# Nanobody recognition of a DUF309 protein

The target was a DUF309 domain-containing protein from the Terrabacteria group.

Target sequence: MNTELPARQPNNRRTDPASAGDEAARRGPLPAKVLEGIRLFNAREFFEQHEALEEAWLAEPGPVRDLYRGILQIGVGFYHLERQNFRGARNLLSYGMDRLEPFEPACRGVDVRGLRAAALRCRTDLERLGRERITEFDRSLIPRVRLDESVQVAPGQGGSQTSAASANPKG

Starting nanobody, numbered sequentially rather than by an antibody scheme: EVQLVESGGGLVQTGDSLRLSCAASGSGFDDMASAWFRQAPGKQRELVARVAPDGFIKYADFAKVRFTISRDTAKQTVYLQMSSLRPEDTAVYYCAVVNLRDGYWGQGTQVTVSS

All structures and binding effects described here were predicted by computation, and none is an experimental observation.

## 1. S27D

The binder's Ser27, in CDR1, had no stable contact with the target. With S27D, predicted binding was essentially unchanged, and the starting design remained the incumbent. Although the pose moved, Asp27 found no partner either, which probably made the added charge immaterial.

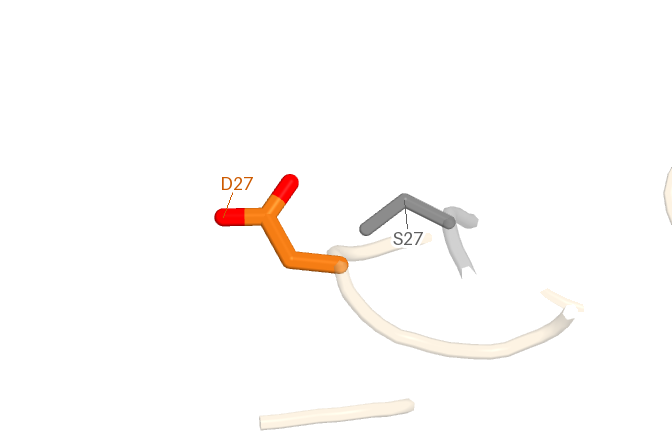
S27D, with no target residue near enough to draw; close-ups show old side chains in gray, new ones in orange and target residues in blue. In every panel, a dashed line is a polar contact in that particular model; a bond that most other predictions lack is treated as absent in the text.

## 2. K58D and D102T

These substitutions replaced Lys58 in CDR2, which formed a salt bridge with target Glu55, and Asp102 in CDR3, which lay against target Arg8 and formed another. The mutant underperformed in silico and could not be placed reliably. Losing either ion pair might have been responsible, and Asp58 could also have repelled the glutamate.

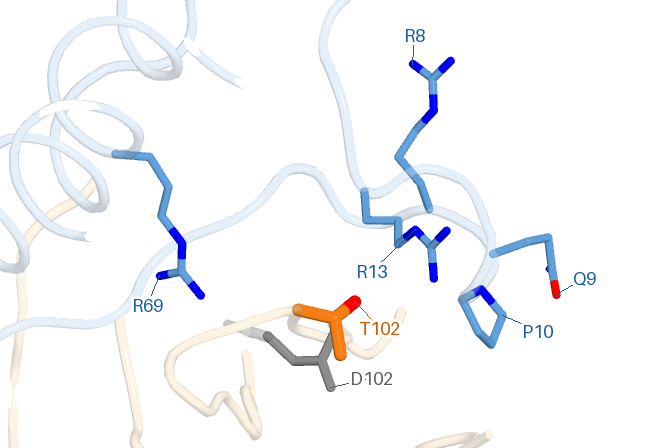
D102T, with target Arg8, Gln9, Pro10, Arg13 and Arg69.

## 3. G103L

Gly103, in CDR3, only grazed target Trp57. G103L was computed to be unfavorable, and no dependable binding mode emerged. Leucine offered a nonpolar surface for the indole ring, but its branched side chain may have been too large for the space.

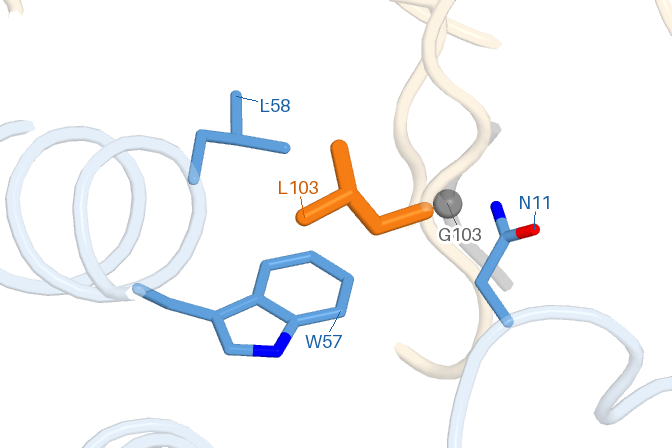
G103L laid onto the incumbent's pose, with target Asn11, Trp57 and Leu58.

## 4. K58L

Here the binder's Lys58, the partner of target Glu55, was replaced on its own. Predicted binding was reduced, and the mutant's placement was uncertain. Leucine retained hydrocarbon bulk but could not form an ion pair, suggesting that positive charge mattered on this acidic stretch of helix.

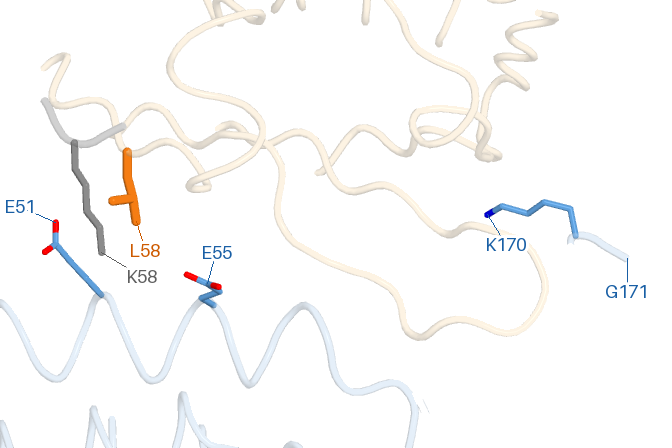
K58L, with target Glu51, Glu55, Lys170 and Gly171.

## 5. D30S and K58R

This mutant changed Asp30, a CDR1 residue without a lasting target contact, together with Lys58 and its bridge to target Glu55. It was a better predicted binder and became the incumbent, carrying both substitutions forward.

In the altered pose, Ser30 remained unengaged and Arg58 only brushed target Glu51, so the contacts did not explain the gain. Arginine preserved a positive charge near the glutamates, but neither substitution could be credited separately.

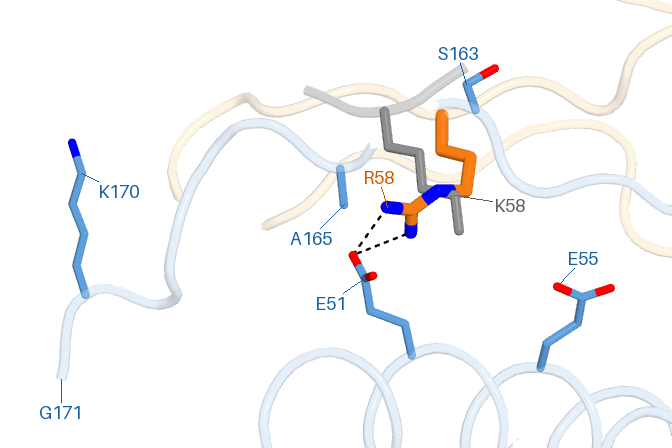
K58R, with target Glu51, Glu55, Ser163, Ala165, Lys170 and Gly171.

## 6. R101E and D102W

In the incumbent's CDR3, Arg101 rested against target Tyr95 and hydrogen-bonded to it, while Asp102 now made only glancing contact with target Trp57 and Arg69. Substituting both greatly reduced predicted binding and left the pose unresolved. Glutamate reversed the charge and shortened the reach at 101, and tryptophan added considerable bulk next door. Either could have disrupted the loop's fit.

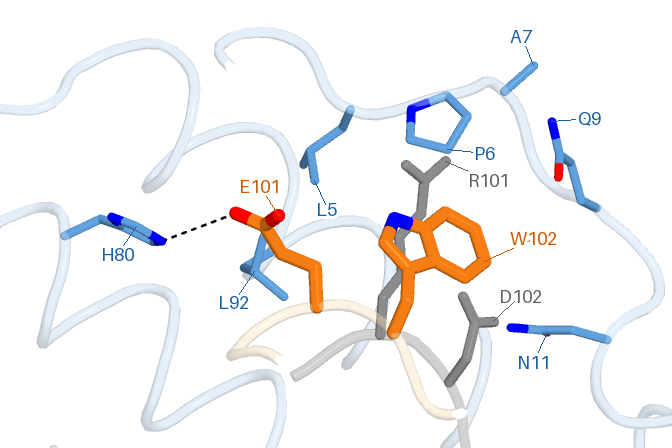
R101E and D102W, with target Leu5, Pro6, Ala7, Gln9, Asn11, His80 and Leu92.

## 7. R50L and D54S

Both positions lay in CDR2, where Arg50 formed a salt bridge with target Glu54 and the binder's Asp54 skimmed target Lys170. The pair was computed to be strongly unfavorable, with no credible complex. Loss of the arginine's bridge seemed the likelier cause, although the two effects were not separated.

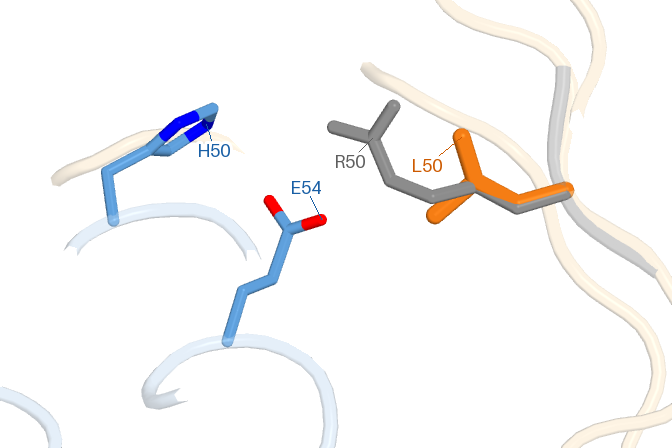
R50L laid onto the incumbent's pose, with target His50 and Glu54.

## 8. V98I and D102E

Val98, in CDR3, nestled against target Glu54, Trp57 and Leu58, whereas the binder's Asp102 lay at the fringe of target Trp57 and Arg69. The mutant was a much poorer predicted binder and lacked a well-defined pose. Each substitution added just one methylene group. Crowding at the closely surrounded valine was plausible, but the longer acid might also have contributed.

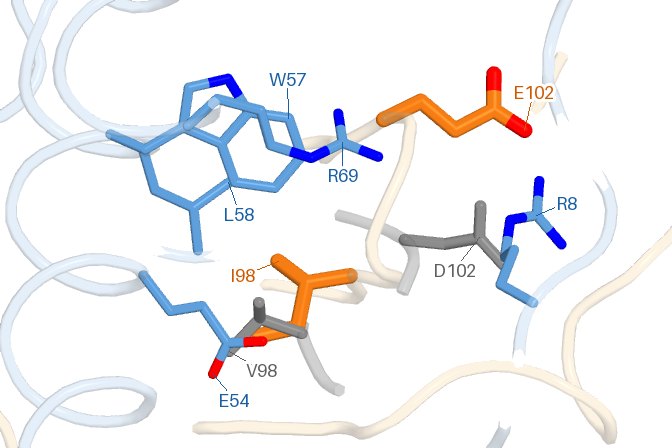
V98I and D102E, with target Arg8, Glu54, Trp57, Leu58 and Arg69.

## 9. L100T

Leu100, in CDR3, hydrogen-bonded through its backbone to target Gln73 and set its side chain against target Val76. L100T underperformed badly in silico, yielding no trustworthy arrangement. Threonine could in principle have kept the backbone bond, so the likelier problems were a hydroxyl in nonpolar surroundings or a change in the loop's preferred shape.

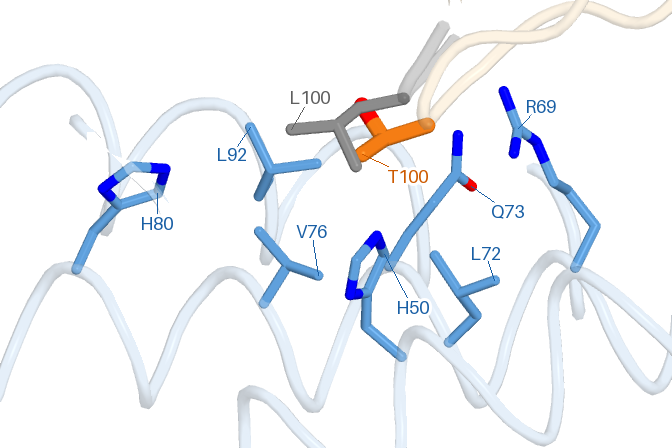
L100T laid onto the incumbent's pose, with target His50, Arg69, Leu72, Gln73, Val76, His80 and Leu92.

## 10. R58N and R101Q

Two binder arginines were exchanged for amides: Arg58, lightly touching target Glu51, and Arg101, lying against and hydrogen-bonded to target Tyr95. Predicted binding was sharply reduced, and the docking became uncertain. Amides can still form hydrogen bonds, but they lack arginine's charge and length, which may have mattered at either site.

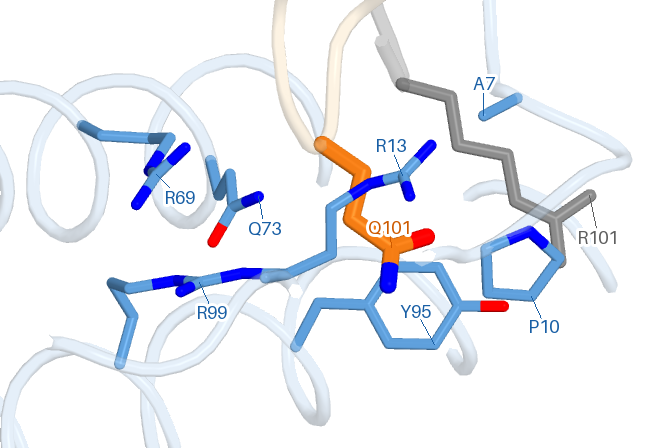
R101Q, with target Ala7, Pro10, Arg13, Arg69, Gln73, Tyr95 and Arg99.

## 11. R58H and L100T

This mutant replaced the binder's Arg58, at the edge of target Glu51, and Leu100, which engaged target Gln73 and Val76. It proved a far poorer predicted binder, without a settled orientation. Because L100T alone had already caused a large predicted loss, little could be learned about the shorter, mostly neutral histidine.

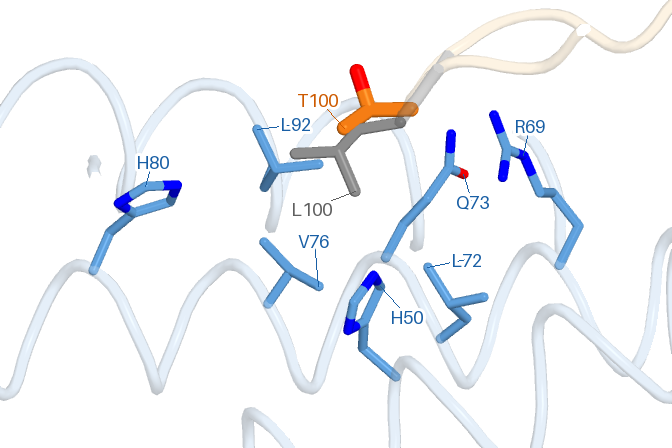
L100T of the double mutant laid onto the incumbent's pose, with target His50, Arg69, Leu72, Gln73, Val76, His80 and Leu92.

## 12. R50Y

The binder's Arg50, salt-bridged to target Glu54, was changed alone to tyrosine. The substitution was computed to be highly unfavorable, and no reliable pose was found. A phenolic hydroxyl can donate a hydrogen bond to a carboxylate, but that apparently could not replace a charged guanidinium group.

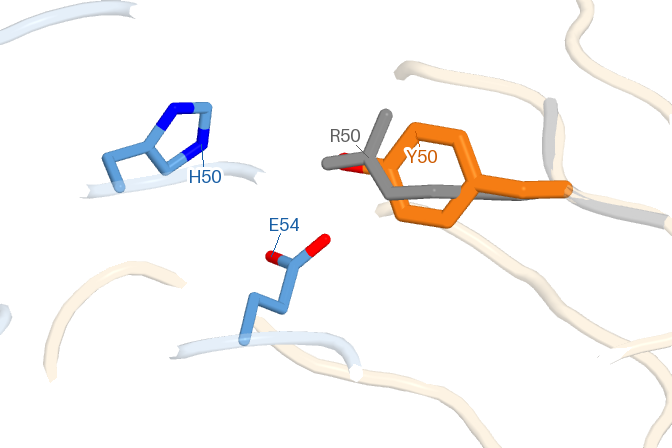
R50Y laid onto the incumbent's pose, with target His50 and Glu54.

## 13. G103A

G103A added a methyl group to the binder's Gly103, which had only marginal contact with target Trp57. Predicted binding was greatly improved, and this mutant became the incumbent.

The pose adjusted, and Ala103 sat firmly against the tryptophan. The methyl probably filled a small gap that could not accommodate leucine. Alanine may also have steadied CDR3 by limiting backbone flexibility.

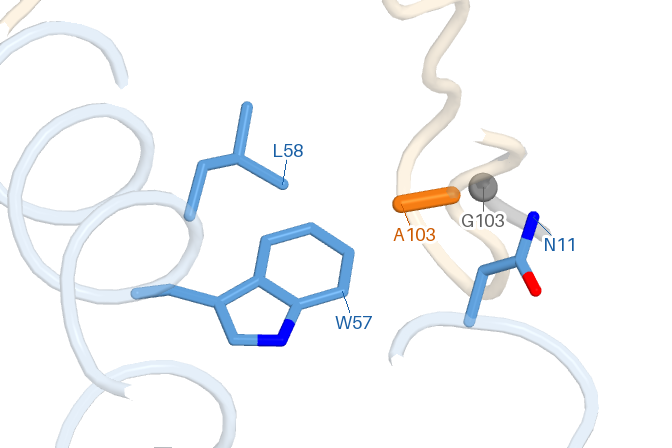
G103A, with the previous binder laid onto the new pose beside target Asn11, Trp57 and Leu58.

## 14. R50Y

R50Y was revisited in the Ala103 background, where Arg50 still paired with target Glu54. The mutant underperformed by a wide margin in silico and had no convincing binding mode. Better packing in CDR3 apparently did not make the salt bridge dispensable.

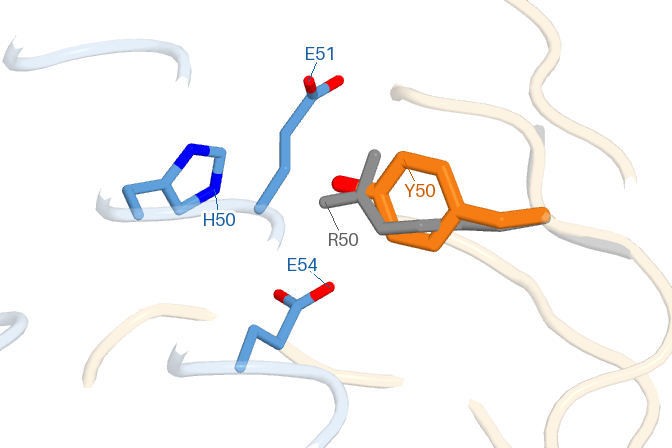
R50Y laid onto the Ala103 incumbent's pose, with target His50, Glu51 and Glu54.

## 15. R50W

Tryptophan was next to replace the binder's Arg50 opposite target Glu54. Predicted binding was severely reduced, and the complex was poorly defined. Leucine, tyrosine and tryptophan differed in shape but all lacked positive charge, pointing to the lost ion pair as their shared problem.

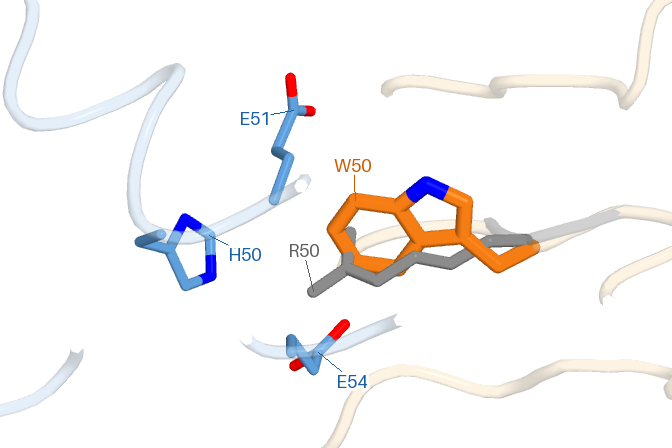
R50W laid onto the incumbent's pose, with target His50, Glu51 and Glu54.

## 16. L100P

In this incumbent, the binder's Leu100 contacted target Val76 and Leu92 and kept its backbone hydrogen bond to target Gln73. L100P outperformed it in silico and was retained.

In a shifted pose, Pro100 preserved the Gln73 bond and the Val76 contact but gave up Leu92, while the binder's Arg101 regained its hydrogen bond to target Tyr95. Proline has no backbone NH, so its carbonyl presumably accepted the bond from Gln73. Unlike threonine, it offered a nonpolar side chain, and its ring may have held the loop in a suitable shape.

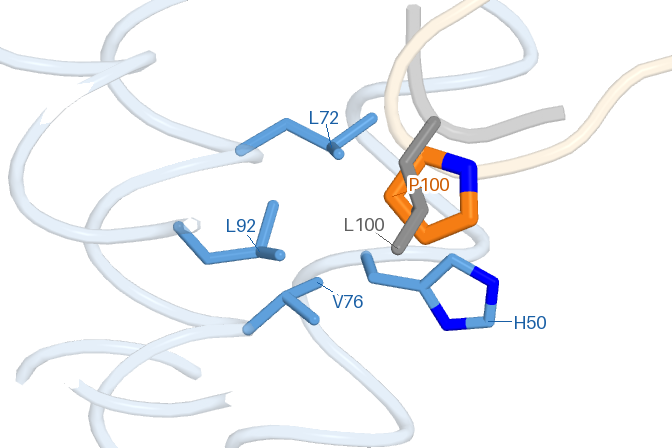
L100P, with target His50, Leu72, Val76 and Leu92.

## The resulting design

The best design combined D30S, K58R, L100P and G103A. It was a far better predicted binder than the starting nanobody, and its interface was modelled with confidence.

Final sequence: EVQLVESGGGLVQTGDSLRLSCAASGSGFSDMASAWFRQAPGKQRELVARVAPDGFIRYADFAKVRFTISRDTAKQTVYLQMSSLRPEDTAVYYCAVVNPRDAYWGQGTQVTVSS

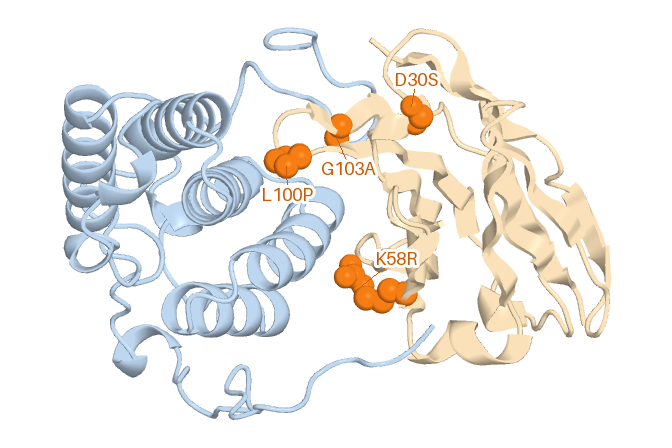
The whole final complex, with the target in pale blue, the binder in pale orange and side chains differing from the start as orange spheres.

## What the target favored

The predictions favored positive charge in CDR2 opposite the target's acidic helix. In the final model, Arg50 paired with target Glu54 and Arg58 with target Glu55. Every mutant lacking a lysine or arginine at either position was a poorer predicted binder.

In CDR3, they favored compact nonpolar residues: Ala103 against target Trp57, Pro100 against target Val76 with a backbone bond to Gln73, and Val98 against target Glu54, Trp57 and Leu58. Arg101 supplied packing and a hydrogen bond at target Tyr95. Binder positions 98, 101 and 102 were changed only in combinations, so their individual requirements remained uncertain.

The framework, left unvaried, completed the interface. Phe37 covered target Leu58 and Ala59, Leu47 met target Glu55, Trp105 lay against target Pro10 and Leu58, and Arg45 hydrogen-bonded to the backbone of target Leu58. The CDR1 positions tested made no lasting contact.

The predictions argued against removing the CDR2 positive charges, placing polar threonine at binder position 100, or introducing leucine's bulk at 103, where a methyl group sufficed.